Client: The target is an SCP2 domain-containing protein from Actinomycetes.

Target sequence: MPDRERLSRSSFRRIQPISQPRPLTLLPQRIWSADNWDRLQAGYRAGDMEEKWNVFAEDNVVFMHRSWTGLGMYEVTFNPADGDGCRITQAVVEGDAERNRPEDDEFDCVMLELVLSAIVLGEPAQQARERLVALRRRTADGANLPAGALLHSVVGLRSDP

Starting binder: RRRDDPFDQMSPRALRRKARRLGARPDRHSRNVYYLEDTSGEKVYFRREGRRMVLLGADPRAR

In silico complex, binder last:
């Protein structure tokens, strides 16, 4: 594989770390390939207002920040798994309700998988998208919104697959 | 496929133009503060300084 340019914390002008980390009790069970990991380590930069995530890695931790505000939302720890792959072994989410709308662990678990797969890796992730919509519609705020509006506000649209 | 960069990489003048183009609304509780909001309720705030805007991020009272 050719070398990839890796985004780092210094690639972004406004970064605010998670202020009140809350451990997740549910984690995606996916085994990520070595190529997946190389791409996750390279990160992702939102290219316009339609995108909602900036992602970078330090060592074996992937940091997921909202692109609009720079607020850290998730920190996700990967460790080796079967073959040359890796798995998520720990994750925290921002627990301060002023920075992050409270959600249950199932929502956060789907969010981790969806953002990493659809935004960073550019995968279709249709099942995860449908699951996220269903979870958002359980709230009064989301009950009558179109699926596209719910997905766009939470996940955004990738600009360069 | 040219797009403006996200807010955190824009000069204050570019930020003023972008926020105005996207219809940033005045904050009811802070003078010269404007915001953009999406359907999830996420807000990003700016302070207007003439033809410039300073990005405040999530806190309308920053600085």
């Amino acid at each position: 594989m050719p070398d990839r340019e890796r985004l780092s914390r210094s690639s972004f002008r406004r970064i605010q770390p998670i202020s009140q980390p809350r451990p997740l009790t549910l984690l995606p069970q996916r085994i990520w390939s070595a190529d997946n990991w190389d791409r996750l380590q390279a990160g992702y930069r939102a290219g316009d207002m339609e995108e909602k995530w900036n992602v970078f890695a330090e060592d074996n931790v992937v940091f997921m920040h909202r692109s609009w505000t720079g607020l850290g939302m998730y920190e996700v720890t990967f460790n080796p798994a079967d073959g040359d792959g890796c798995r998520i072994t720990q994750a925290v989410v921002e627990g301060d309700a002023e920075r992050n709308r409270p959600e249950d662990d199932e929502f956060d678990c789907v969010m981790l998988e969806l953002v990493l797969s659809a935004i960073v890796l550019g995968e279709p992730a249709q099942q995860a998208r449908e699951r996220l919509v269903a979870l958002r519609r359980r709230t009064a705020d989301g009950a009558n919104l179109p699926a596209g509006a719910l997905l766009h506000s939470v996940v955004g649209l990738r600009s360069d697959p | 496929r040219r797009r403006d960069d996200p807010f955190d990489q824009m000069s204050p003048r570019a930020l003023r133009r972008k926020a105005r183009r996207l219809g940033a609304r005045p904050d009811r509780h802070s003078r010269n503060v404007y915001y953009l909001e999406d359907t999830s309720g996420e807000k990003v705030y700016f302070r207007r300084e003439g033809r410039r805007m300073v990005l405040l991020g999530a806190d309308p009272r920053a600085r």

Consultant: Every structure and binding outcome here is a computed prediction, with no experiment behind it.

Client: In the first trial, does L55D strengthen or weaken the predicted complex?

Consultant: Weakens it. The mutation puts a charge in place of leucine on the binder's fourth strand. Neither version settles into a reliable position on the target, so contacts can't explain the difference. The starting design remains the template, the best so far, on which each trial builds.

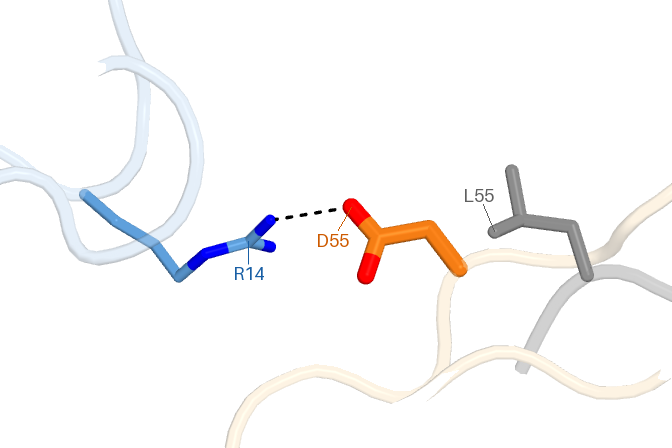
L55D near target R14, with the old side chain gray, the new one orange and target residues blue. Dashes in these pictures mark polar contacts in a single prediction; the discussion ignores those that don't recur across predictions.

Client: What's the verdict on L55F?

Consultant: Favourable: predicted binding improves. The binder now docks in a defined way, with F55 against R14 in a target loop. An aromatic ring offers a broad face to an arginine side chain, which may anchor it where leucine and aspartate do not. F55 joins the template.

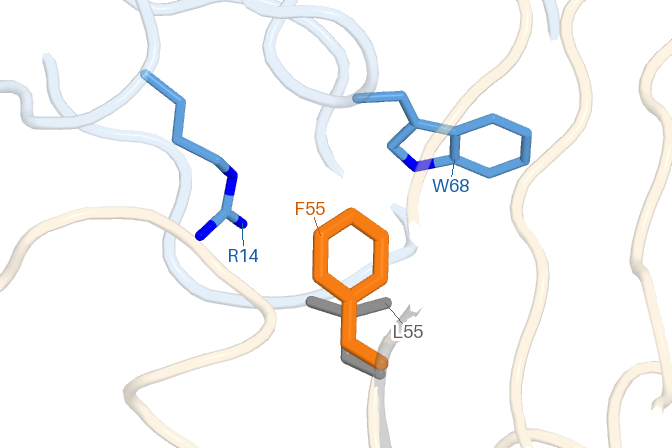
L55F with target R14 and W68.

Client: If D27V were adopted, would it be worth keeping?

Consultant: Yes, modelled binding improves, and it is kept. Neither side chain at this first-strand position touches the target consistently. Elsewhere, binder L22 meets target W68, binder T39 hydrogen-bonds to the backbone of target A149, and binder S40 meets target S153, while binder D38 loses its salt bridge to target R66. Valine suits strands, so the benefit may come through the binder's own fold.

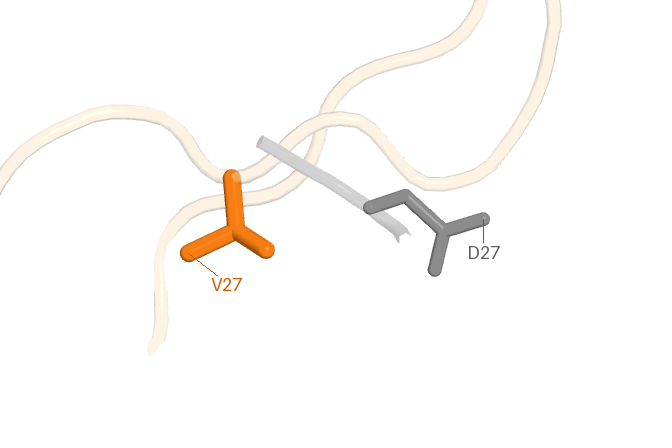
D27V, with no target residue close enough to show.

Client: Is complex formation favoured or disfavoured by K18S+D38E?

Consultant: Strongly disfavoured in the prediction, with no dependable docking left. In the template, the binder's helical K18 pairs with target D48 and lies against M49 and E50. Binder D38, on the second strand, pairs with target K52 and touches W68 and S153. Serine removes one charge and glutamate pushes the other farther out; either could be responsible.

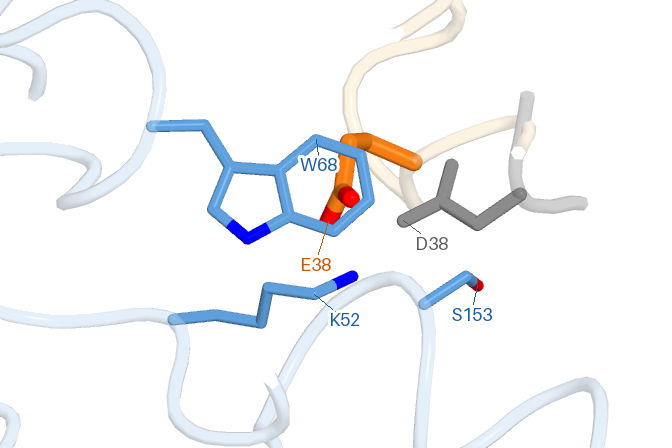
D38E with target K52, W68 and S153.

Client: Does D59G strengthen or weaken the complex?

Consultant: Weakens it greatly, by prediction, leaving the binder's placement uncertain. D59, in a binder loop, only grazes target T69, which hardly explains such a loss. Glycine may make the loop too flexible.

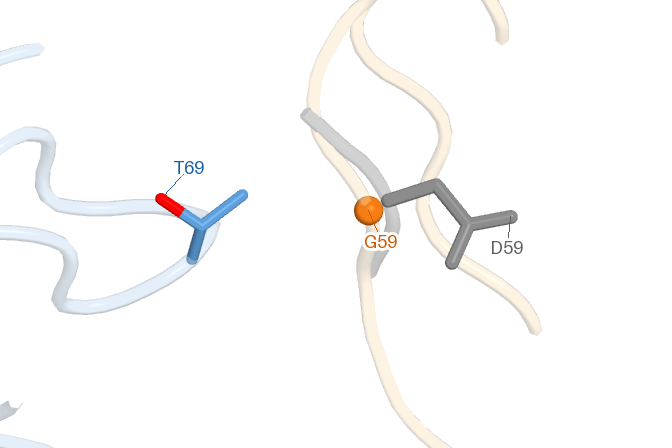
D59G with target T69.

Client: What's the verdict on L36A?

Consultant: Very unfavourable, with much weaker predicted binding and no settled arrangement. L36, on the binder's second strand, rests against target M49. Alanine probably falls short of that greasy side chain, and may also leave a hole in the binder's core.

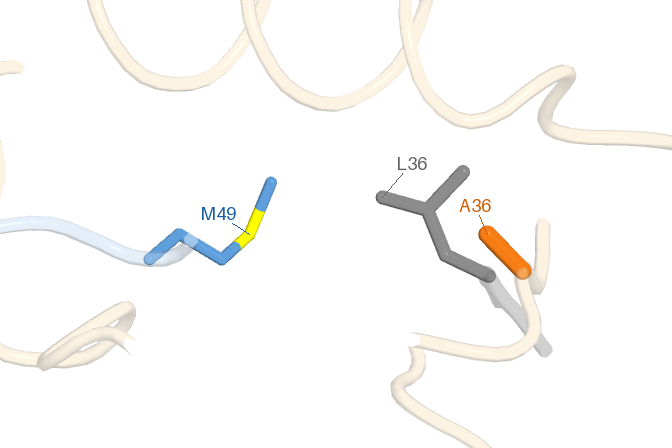
L36A with target M49.

Client: Would R21G+L36K be worth keeping?

Consultant: No, computed binding falls sharply and the docking becomes unreliable. Binder R21 loses the side chain that forms a salt bridge with target E50, and glycine tends to destabilise helices. Lysine at 36 puts a charge where leucine meets target M49. That fits a need for nonpolar bulk there, though this pair can't establish it.

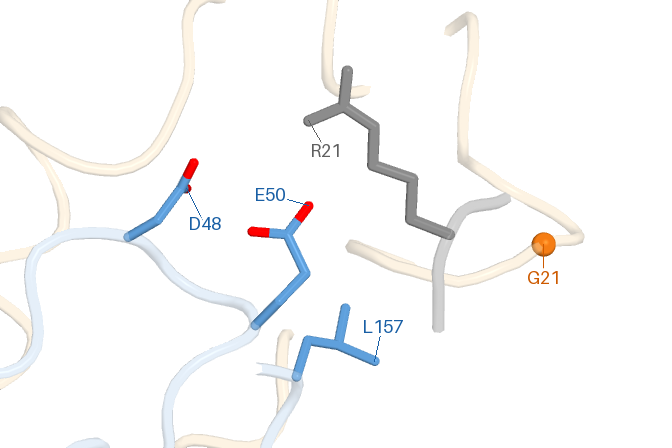
R21G with target D48, E50 and L157.

Client: Is complex formation favoured or disfavoured by A58H?

Consultant: Heavily disfavoured; the model no longer places the binder with confidence. A58, in a binder loop, tucks against target W68 and T69. A space that suits a methyl group probably can't take a histidine ring.

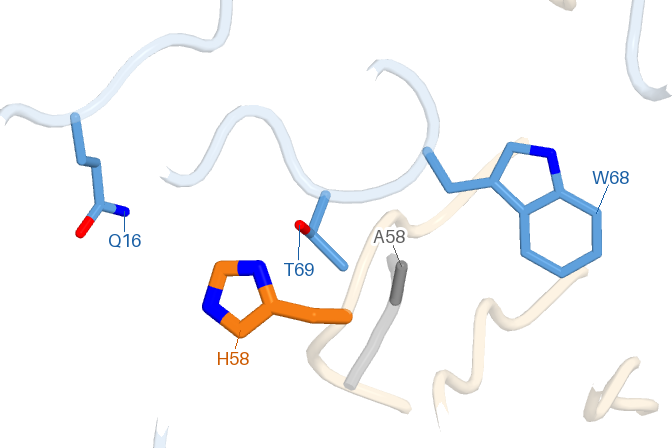
A58H with target Q16, W68 and T69.

Client: Does V44Y strengthen or weaken the complex?

Consultant: It is predicted to weaken it severely, with no clear binding position. V44, on the binder's third strand, sits against target W68. Tyrosine can pair well with tryptophan, but here it probably crowds a surface that compact valine already fits.

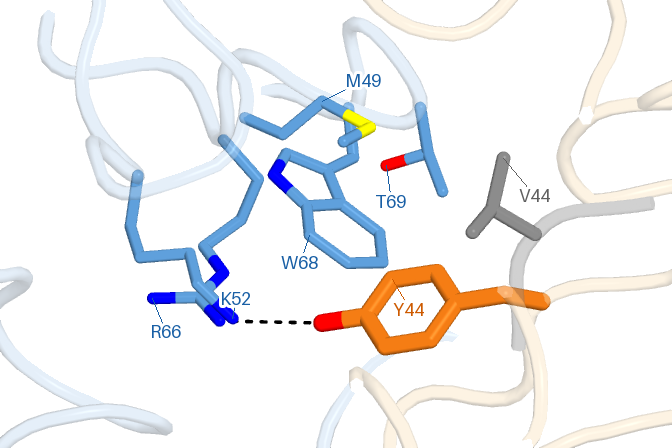
V44Y with target M49, K52, R66, W68 and T69.

Client: What's the verdict on S40Y?

Consultant: Favourable: expected binding improves. In this binder loop, serine touches only target S153, whereas tyrosine also reaches R66, F107 and V154. The ring seems to fill a partly hydrophobic space that serine leaves open. Neighbouring binder T39 gains hydrogen bonds to target R136 and S153 and settles against A149. Y40 goes into the template.

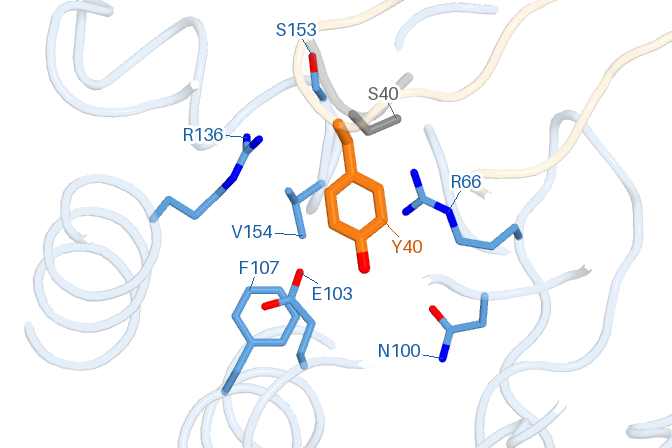
S40Y with target R66, F107, S153, V154 and nearby residues.

Client: Would S11N+G23R be worth adopting?

Consultant: No, predicted binding drops steeply, and no convincing docking remains. Both positions lie in binder loops without lasting target contact, so no lost interaction explains it. Glycine permits backbone turns that arginine finds difficult, but this trial can't separate the mutations.

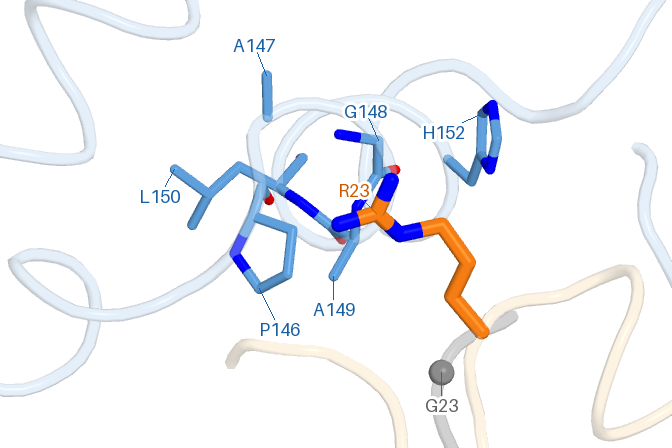
G23R with target A149, L150, H152 and nearby residues.

Client: Is complex formation favoured or disfavoured by M10P+G23R?

Consultant: Strongly disfavoured in the model, again without a trustworthy placement. M10, in a binder loop, leans on target M49, and proline both shortens that side chain and constrains the backbone. G23R is shared with the previous trial, which makes it a suspect without isolating it.

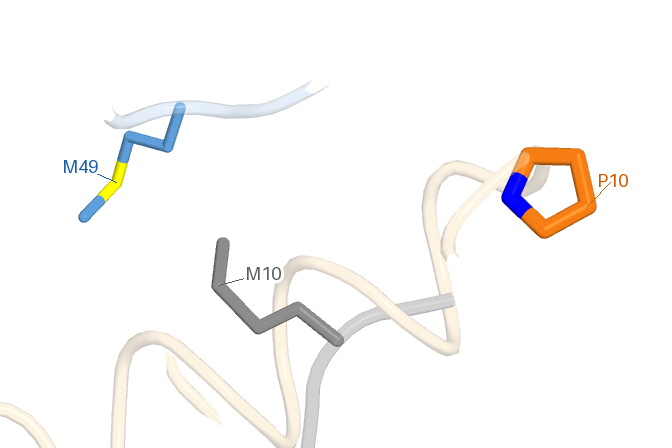
M10P with target M49.

Client: Does G23R+E42D strengthen or weaken the complex?

Consultant: Weakens it greatly, and the predicted docking is unresolved. E42, on the binder's third strand, forms a salt bridge with target R66 and touches W68. Aspartate keeps the charge with less reach, but with G23R present I can't blame the shortening.

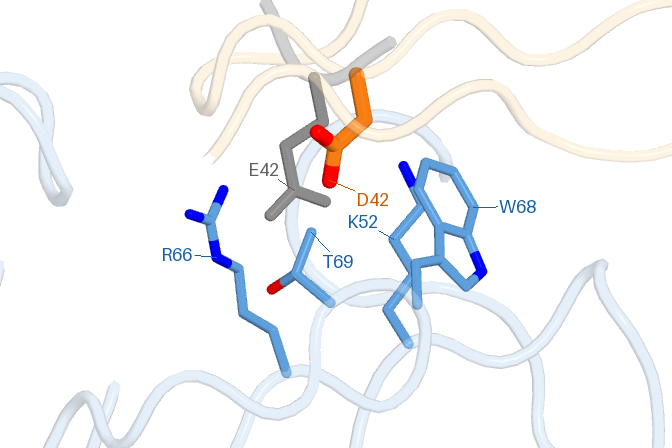
E42D with target K52, R66, W68 and T69.

Client: What's the verdict on G23R alone?

Consultant: Unfavourable, with weaker predicted binding, though the binder still docks. Like glycine, the arginine makes no stable target contact. Binder M10 and L15 leave target M49, and the backbone of binder R21 loses a hydrogen bond to target H152. Binder L22 and E42 gain packing against target M49 and R66, respectively. I infer that altering the loop shifts the adjacent helix. The loss is milder than in the pairs, so G23R alone doesn't fully explain those. The template keeps G23.

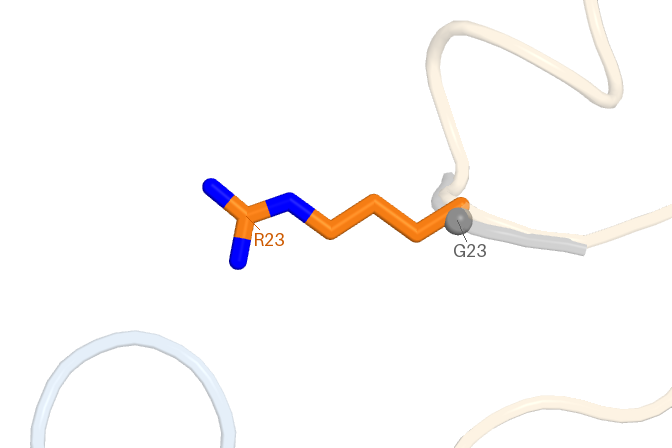
G23R, with no target residue near enough to draw.

Client: If D38S+F46Q were adopted, would it be worth keeping?

Consultant: No, modelled binding is far weaker and the binder has no assured position. Serine removes the charge that binder D38 offers target K52. Glutamine replaces the ring of F46, on the binder's third strand, with a polar group beside target M49. Both changes look costly, but their shares are unknown.

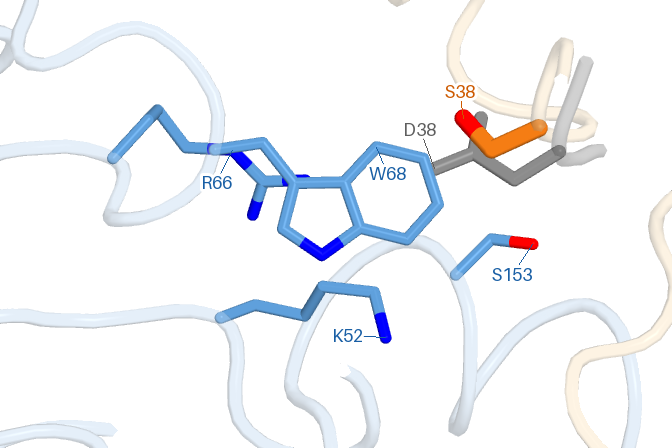
D38S with target K52, R66, W68 and S153.

Client: Is complex formation favoured or disfavoured by M10P+E42D?

Consultant: Favoured, according to the prediction, and both enter the template. Binder D42 keeps the salt bridge to target R66 and touches T69 instead of W68. Binder P10 gives up methionine's contact with target M49, as does binder L36, while binder L22 gains one. Binder F7 picks up target D48 and S67; binder P6 leaves target D48, and binder R21 loses packing against target E50.

Proline may reshape the loop holding F7, but neither mutation can be credited alone. Each also appears in a poor pairing with G23R, so a failed pair needn't condemn both members.

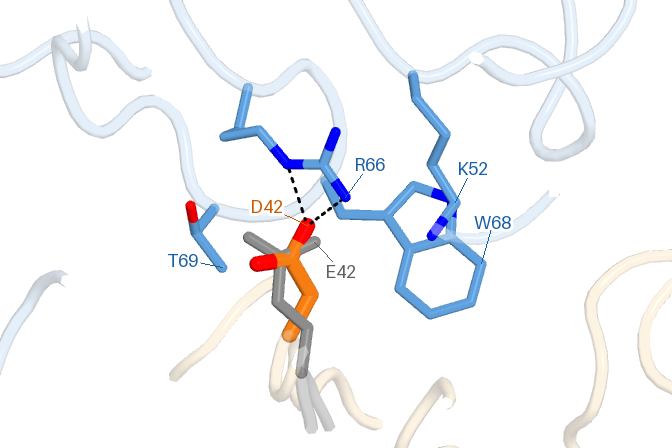
E42D with target K52, R66, W68 and T69.

Client: Does L15F strengthen or weaken the complex?

Consultant: Weakens it greatly in the prediction, leaving no reliable docking. L15, in the binder's helix, has no persistent target contact in this template, so the interface offers no direct explanation. The larger ring may disturb how the helix sits in the binder.

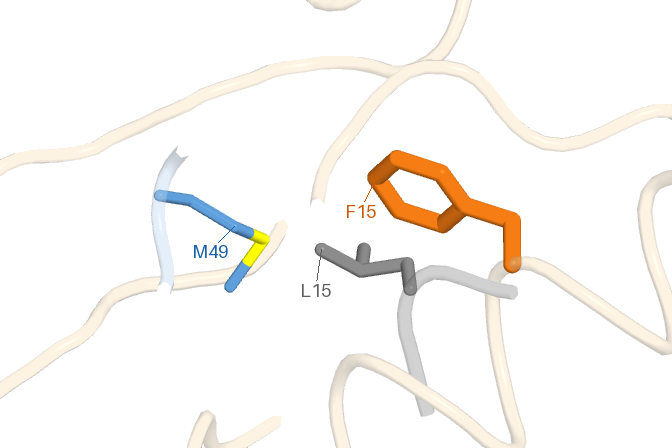
L15F with target M49.

Client: Which design is best overall?

Consultant: The one carrying M10P+D27V+S40Y+E42D+L55F. Its predicted binding is far better than the start's, and its interface is modelled with confidence.

Final binder: RRRDDPFDQPSPRALRRKARRLGARPVRHSRNVYYLEDTYGDKVYFRREGRRMVFLGADPRAR

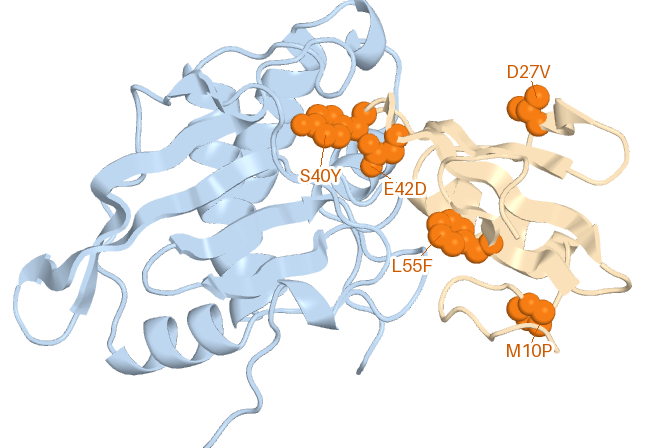
The final complex, with the target pale blue, the binder pale orange and side chains that differ from the start as orange spheres.

Client: What does this target want from a binder?

Consultant: The predictions favour nonpolar cover for the target's loop residues M49 and W68. Binder F7 and L22 touch both, F46 meets M49, and compact V44 meets W68. Aromatic rings suit binder position 55, against target R14 and W68, and position 40, against target R66, F107, S153 and V154. Beside it, binder T39 supplies hydrogen bonds to target R136, A149 and S153.

They also favour complementary charges. Binder K18 and R21 face target D48 and E50. On the acidic side, binder D5 pairs with target R13 and R14, D38 with K52 and R66, and D42 with R66. These roles rest on modelled contacts more than on isolated mutations.

In the binder, the predictions argue against larger rings at 15, 44 and 58, alanine at 36, aspartate at 55, arginine at 23 and glycine at 59. They favour valine at 27, a reminder that positions without target contacts can still matter.